Side-chain replacements in a minibinder against a streptococcal MarR family transcriptional regulator

The target was a MarR family transcriptional regulator from Streptococcus, possibly one domain of it.

Target sequence: MEHEHIGVLIKMASLEFDRQSNNLLISENLTASQFKILKYLTLHPQASVRQIDLELFFGMTNPTVTGIIQNLEKKELITRQNHPVDRRSKVILLTEKAMTMHDKILETSNLIEAGFTNKLNPEEIALLRPLLIKLLKTQHEKVNKGGLNASQ

Starting binder sequence: MSEELREKIRKEFIHYLYNGMSIDEILEELKKIATKEQAFEVMLEHLEATAGKQKYKREKREELLRAIEESR

Structure prediction before any mutation:
């Protein structure tokens, strides 16, 4: 591992994070993907999240998000409604069952994070976080400045 | 403040909340695209809309209110 490219190490760490997450979520009868969507919904007002918002935030395709949503509906954790203004959009709501789980969802998220990072001290985490964010940033400004390249 | 800037701040705030960042860390990032007053306004607006029975949201709201007081 000491000779692996940073990108490969990040991928390996991501796979281990998923493995640990799924292990902790077995007792909740949730996959990591289902959990991520539930967590995202808990951070928003009810009926404020559209399916397209989930697609954009998580970088997932429409069929992928639809499958996760269908499973969450079967578990009675969400419902779908047509958007009151834009009838082409579906809005996602947490059910009362899911609302009773709000604090547990966020507490479970903290346990997953703590279990994953427990080999790192706070100083190491403080160094790692900005480096990872730097790797993830996009540069939308360059797209605007390069607007001539397609029209030539 | 324009609605475009407000929405940009809100989207970034939600992204940082999802990733577990502290209010102080979030403020440092948001100050790169807005004034601290603009960032505080949007963060408080969002947390008040989602605050309620959620322990996490209440704790983040309290953290934000402390940061606002310390910035005076």
């Amino acid at each position: 591992m000491e000779h692996e490219h940073i990108g490969v190490l990040i991928k390996m760490a991501s796979l281990e994070f998923d493995r640990q997450s799924n292990n902790l979520l077995i007792s909740e009868n949730l996959t990591a993907s289902q959990f991520k969507i539930l967590k995202y919904l808990t951070l928003h007002p009810q009926a404020s999240v559209r399916q397209i918002d989930l697609e954009l935030f998580f970088g997932m395709t429409n069929p992928t998000v639809t499958g996760i949503i269908q499973n969450l509906e079967k578990k009675e954790l969400i419902t779908r409604q047509n958007h009151p203004v834009d009838r082409r959009s579906k809005v996602i709501l947490l059910t009362e069952k899911a609302m009773t789980m709000h604090d547990k969802i966020l507490e479970t998220s903290n346990l997953i994070e703590a279990g994953f990072t427990n080999k790192l001290n706070p100083e190491e985490i403080a160094l790692l976080r900005p480096l990872l964010i730097k790797l993830l940033k996009t540069q939308h400004e360059k797209v605007n400045k390069g607007g001539l390249n397609a029209s030539q | 403040m324009s609605e475009e800037l407000r929405e940009k701040i809100r989207k970034e705030f939600i992204h940082y909340l999802y990733n577990g960042m502290s209010i102080d860390e979030i403020l440092e990032e948001l100050k790169k695209i807005a004034t601290k007053e603009q960032a505080f306004e949007v963060m408080l607006e969002h947390l008040e809309a989602t605050a309620g029975k959620q322990k996490y949201k209440r704790e983040k709201r309290e953290e934000l209110l402390r940061a606002i007081e310390e910035s005076r």

All structures here were predicted, and every binding outcome was computed from them rather than measured.

1. The first candidate carried two binder replacements, p.His46Tyr and p.Gln54Pro. For predicted binding, the pair was highly detrimental. In the starting design, His46 in helix 3 hydrogen-bonded to the backbone of target Leu43 and rested against target His44, while the loop residue Gln54 bonded to the backbone of target Thr42. The altered binder could not be placed reliably on the target. Losing those bonds may have mattered, but neither replacement could be blamed alone. The starting design remained the incumbent, the design to beat.

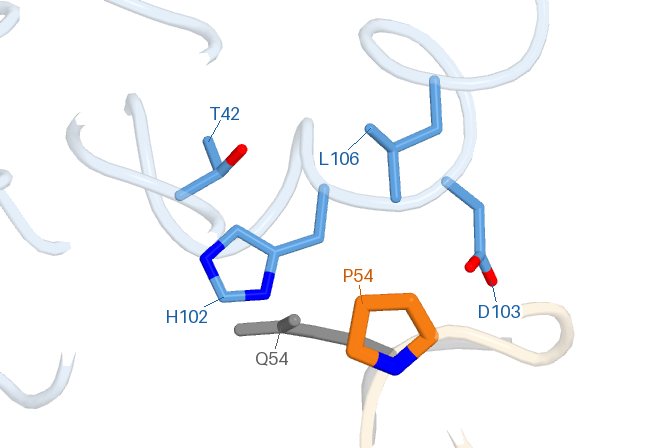
Binder replacement p.Gln54Pro, with the old side chain in gray, the new one in orange, and target Thr42, His102, Asp103 and Leu106 in blue. Here and below, any dashes link polar atoms that lie close in one sampled model; the description keeps to bonds found in a majority of the models.

2. With p.Asn19His in helix 1, the binder was predicted to engage the target less well than the incumbent did. Asn19 had only grazed target Arg129, and the histidine variant yielded no trustworthy bound arrangement. So faint an original contact did not explain the loss. Asn19 was retained.

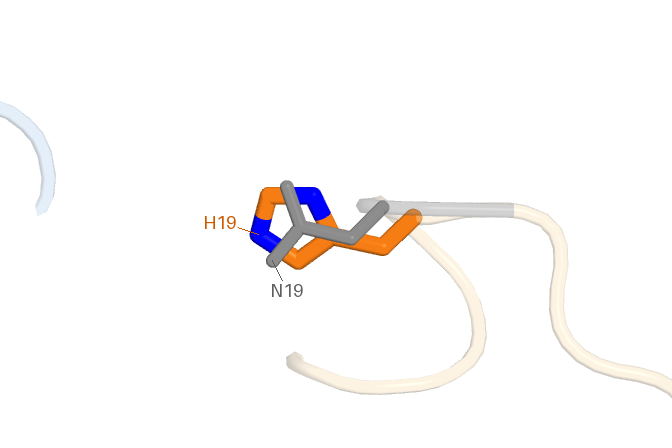
Binder replacement p.Asn19His, with no target residue near enough to be drawn.

3. Under p.His15Phe and p.Gln54Ala together, the modelled interface became much stronger. His15 in helix 1 had scarcely reached target Phe57, whereas Phe15 lay against both Phe57 and Leu136 of the target. Ala54 gave up the glutamine's bond to target Thr42 but stayed against target His102. The binder also shifted, and its Met21 met target Ile133. A nonpolar ring plausibly suited these hydrophobic neighbours better than histidine, although the contributions of the two replacements were not separated. Both were carried forward in the new incumbent.

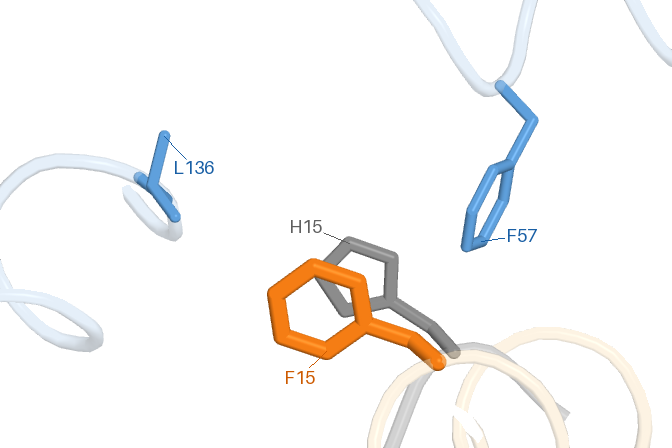
Binder replacement p.His15Phe beside target Phe57 and Leu136.

4. Upon p.Thr50Ile in helix 3, the complex was predicted to form more readily. Thr50 had touched target His44 and Pro45. Ile50 leaned on target Leu43 instead, and binder Ala51 picked up a contact with target Gln46. Isoleucine kept the branching close to the backbone while exchanging a hydroxyl for more hydrocarbon, which probably made it a better partner for leucine. This candidate became the incumbent.

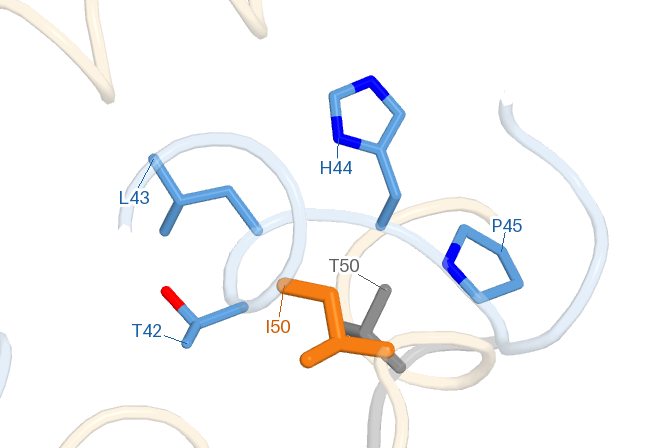
Binder replacement p.Thr50Ile with target Thr42, Leu43, His44 and Pro45.

5. The binder was next changed by p.Ile50Tyr and p.Lys55Pro. What followed for predicted binding was severe impairment. Tyr50 kept the contact with target Leu43, reached target Thr42 and His102, and bonded to the Thr42 backbone. In helix 4, Pro55 still touched target Asp103, but the backbone hydrogen bonds from binder positions 55 and 56 to that aspartate vanished. Binder Glu12 also came near the similarly charged target Glu141. Proline, lacking a backbone amide hydrogen, may have disrupted the bonding, though the bulky tyrosine could also have been responsible. Neither replacement was kept.

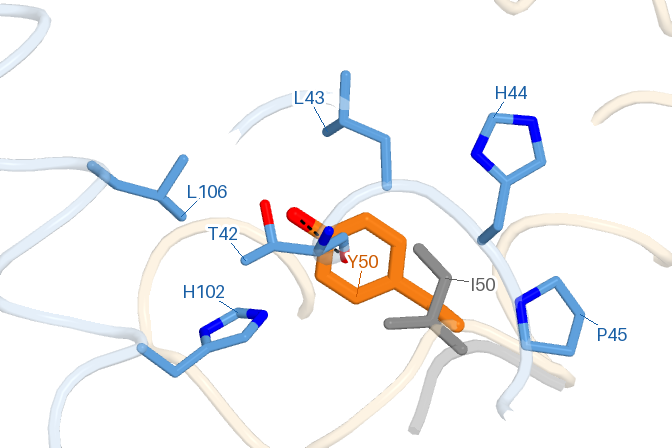
Binder replacement p.Ile50Tyr among target Thr42, Leu43, His44, Pro45, His102 and Leu106.

6. The outcome of p.Tyr56Asn in helix 4 was no real change in computed binding. Tyr56 had rested on target Leu43 and Leu106 while its backbone bonded to target Asp103. Asn56 lost only the Leu43 contact and added hydrogen bonds to Asp103 and the backbone of target His102. Elsewhere, some contacts appeared and others disappeared. The new polar bonds may have roughly compensated for the missing ring. The incumbent kept Tyr56.

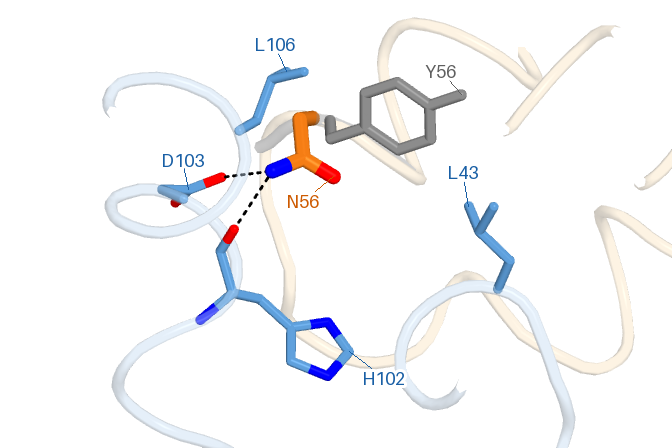
Binder replacement p.Tyr56Asn with target Leu43, His102, Asp103 and Leu106.

7. As far as predicted binding went, p.Gly52Met in helix 3 was strongly detrimental. Gly52 had made only glancing contact with target Met99. Met52 pressed against target Thr42 and His102, and the backbone bond from binder Tyr56 to target Asp103 was lost. The long side chain perhaps acted as a wedge where glycine had allowed a close approach, so that more contact meant a poorer fit. Glycine stayed.

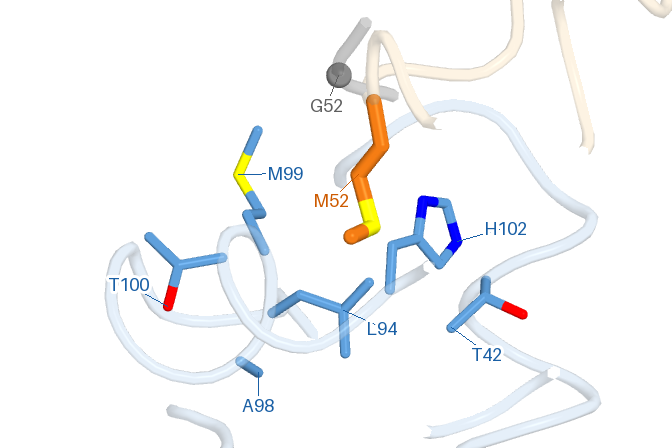
Binder replacement p.Gly52Met near target Thr42, Leu94, Met99 and His102.

8. With p.Lys57Leu in helix 4, the target was predicted to be engaged better than by the incumbent. Lys57 had bonded to target Leu43 in the starting design, but by this stage it had no consistent partner. Leu57 settled against target Leu106. Binder Leu17 also met target Leu43, binder Ile50 met target Pro45, and binder Lys53 bonded to the backbone of target Leu41, while binder Ala49, Ala51 and Tyr56 gave up some contact. Exchanging an idle charge for hydrophobic packing probably helped seat the binder. The candidate became the incumbent.

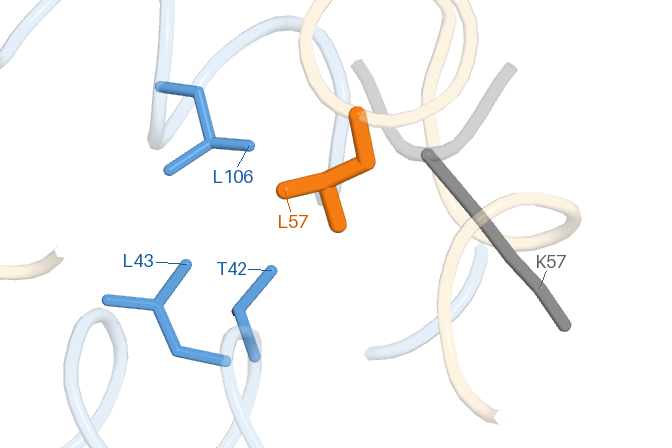
Binder replacement p.Lys57Leu with target Thr42, Leu43 and Leu106.

9. Under p.Ile14Gln and p.Tyr56Gln, the modelled interface became weaker. Gln14 in helix 1 lay against target His44, as isoleucine had, and added a hydrogen bond to it. Gln56 likewise kept the contact with target Leu106 and added a bond to target Asn110. Because polar groups must shed water to enter an interface, these bonds may not have repaid that cost and the loss of nonpolar surface. Each replacement's share was unresolved, and both were dropped.

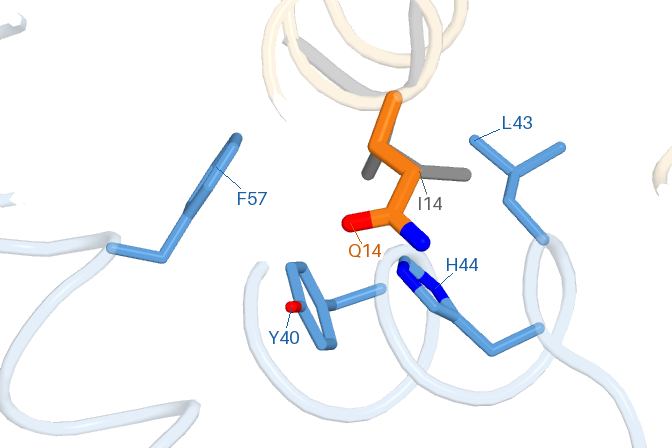
Binder replacement p.Ile14Gln beside target Tyr40, Leu43, His44 and Phe57.

10. Upon p.Ile50Leu, the complex was expected to form less readily. Both isomers touched target Leu43, His44 and Pro45. With leucine, however, binder Lys53 lost its bonds to the backbones of target Leu41 and Thr42, and binder Ala54 parted from target Asp103. Hydrophobicity alone therefore seemed insufficient at position 50, where the shape of isoleucine may have held neighbouring residues in better register. Ile50 was retained.

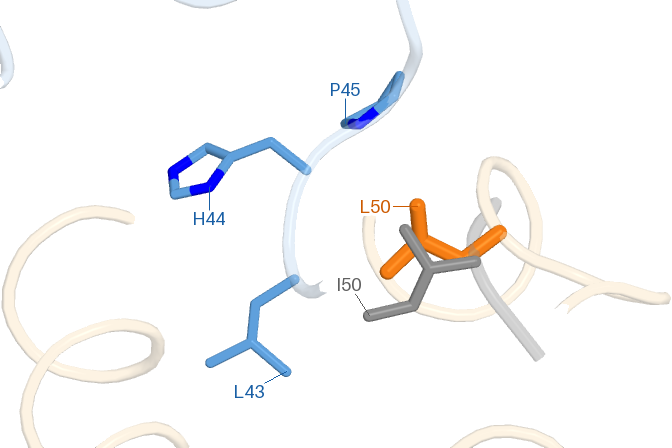
Binder replacement p.Ile50Leu against target Leu43, His44 and Pro45.

11. The binder was changed by p.Lys32Glu in helix 2, and no net effect on predicted binding followed. Lys32 had sat close to target Lys137, positive charge beside positive charge, whereas Glu32 formed a salt bridge with it. Meanwhile, binder Phe15 lost its contact with target Leu136. That loss may have cancelled the benefit, or water may have screened the charges enough to make their pairing unimportant. The incumbent was unchanged.

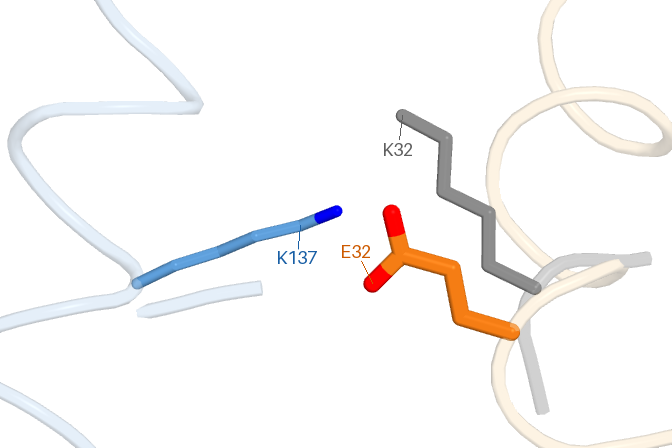
Binder replacement p.Lys32Glu next to target Lys137.

12. The outcome of p.Lys55His was essentially unchanged computed binding. Lysine and histidine each hydrogen-bonded to target Asp103 through the binder's backbone. The side chain presumably mattered little as long as that backbone bond survived, a reading consistent with the earlier proline-containing candidate. Lys55 stayed in place.

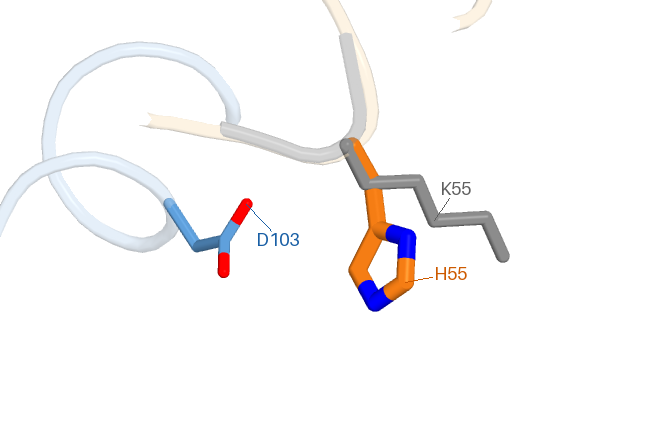
Binder replacement p.Lys55His next to target Asp103.

13. For predicted binding to the target, p.Asn19Tyr combined with p.Tyr56Leu was markedly detrimental. In the incumbent, the backbone of Asn19 bonded to target Arg129. Tyr19 lost that bond and lay against target Phe57 and Ile133. Leu56 kept the contact with target Leu106 and also touched target Glu107, while binder Glu12 approached the like charge of target Glu141. Since histidine at position 19 had also fared poorly, a ring there may have disturbed the seating of helix 1, but Leu56 could not be cleared of blame. Neither was carried forward.

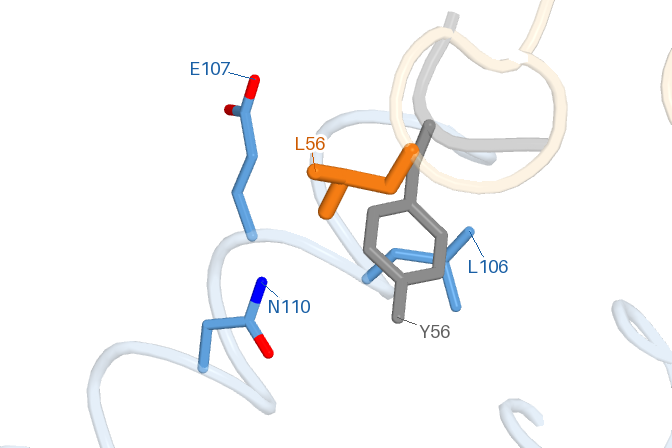
Binder replacement p.Tyr56Leu with target Leu106, Glu107 and Asn110.

14. With p.His46Val in place, the modelled binder engaged the target worse than the incumbent did. His46 had bonded to the backbone of target Leu43 and rested against target His44, while Val46 made no lasting contact. Valine's side chain could not hydrogen-bond and was probably too short to span the gap. This lone replacement supported a role for the histidine that the first candidate had only suggested. His46 was kept.

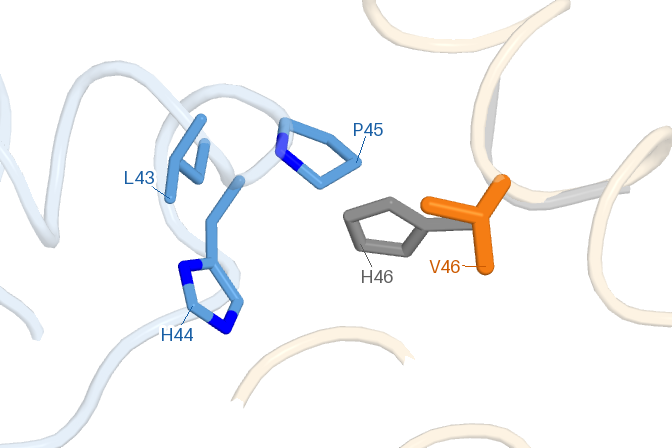
Binder replacement p.His46Val near target Leu43, His44 and Pro45.

15. Under p.Ile14Val, the predicted interface became neither stronger nor weaker. Valine touched target His44 just as isoleucine had. A branched nonpolar side chain one carbon smaller apparently served equally well, and the incumbent retained Ile14.

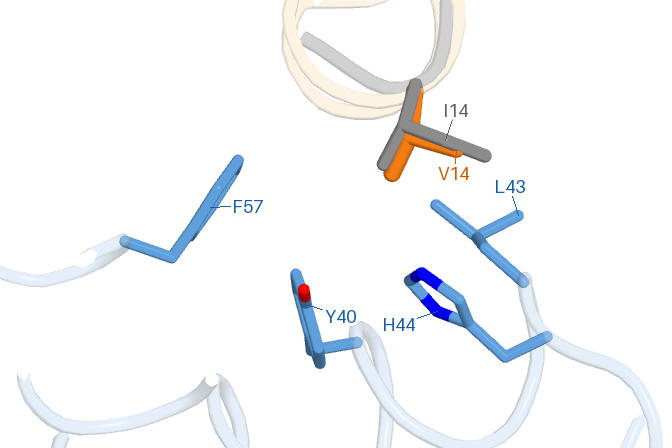
Binder replacement p.Ile14Val beside target Tyr40, Leu43, His44 and Phe57.

16. Upon p.Leu57Arg, the complex was predicted to form less readily. Leu57 had rested on target Leu106, but Arg57 found no stable partner. The contacts that binder Leu17, Ile50 and Lys53 had gained alongside the leucine disappeared, and the earlier ones at binder Ala49, Ala51 and Tyr56 returned. Arginine thus behaved much like lysine, strengthening the inference that this position preferred a hydrophobic side chain to a long, positive one. Leu57 stayed.

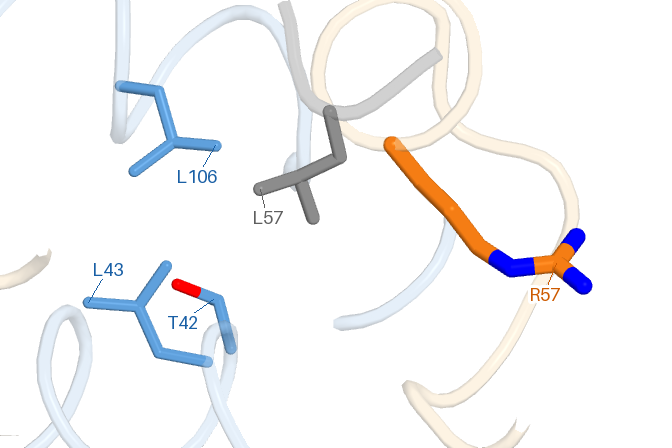
Binder replacement p.Leu57Arg with target Thr42, Leu43 and Leu106.

The best design overall was candidate 8, which carried p.His15Phe, p.Thr50Ile, p.Gln54Ala and p.Lys57Leu. Its interface was modelled with confidence, and its predicted binding was far better than that of the starting design.

Final binder sequence: MSEELREKIRKEFIFYLYNGMSIDEILEELKKIATKEQAFEVMLEHLEAIAGKAKYLREKREELLRAIEESR

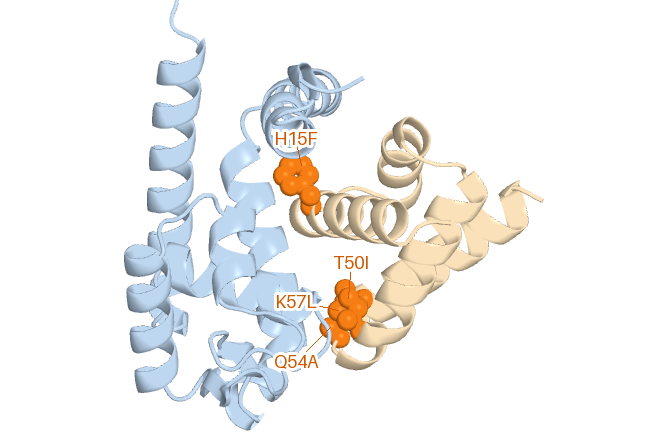
The whole final complex, with the target in pale blue, the binder in pale orange, and the side chains that differ from the start as orange spheres.

Taken together, the predictions favored well-fitted nonpolar side chains against the target's hydrophobic patches. Around target Leu43, His44 and Pro45, they preferred isoleucine to threonine or leucine at binder position 50 and accepted isoleucine or valine at 14. Against target Leu106, they preferred leucine to lysine or arginine at binder position 57. Binder Phe15, favored jointly with the small Ala54, covered target Phe57, Leu136 and His140. Binder Tyr18 also lay across target Lys39, Tyr40, Leu43, Phe57 and Phe58, although it was never varied.

Among polar contacts, the predictions favored keeping binder His46 bonded to the backbone of target Leu43, binder Lys53 bonded to the neighbouring target backbone, and the backbone of binder position 55 bonded to target Asp103. They tolerated glutamate at binder position 32, histidine at 55 and asparagine at 56. They disfavored methionine in place of binder Gly52, histidine at 19 and valine at 46. Proline at 54 or 55, tyrosine at 19, 46 or 50, glutamine at 14 or 56, and leucine at 56 were suspect only as members of poorly ranked pairs. An added hydrogen bond or salt bridge was no guarantee of better predicted binding.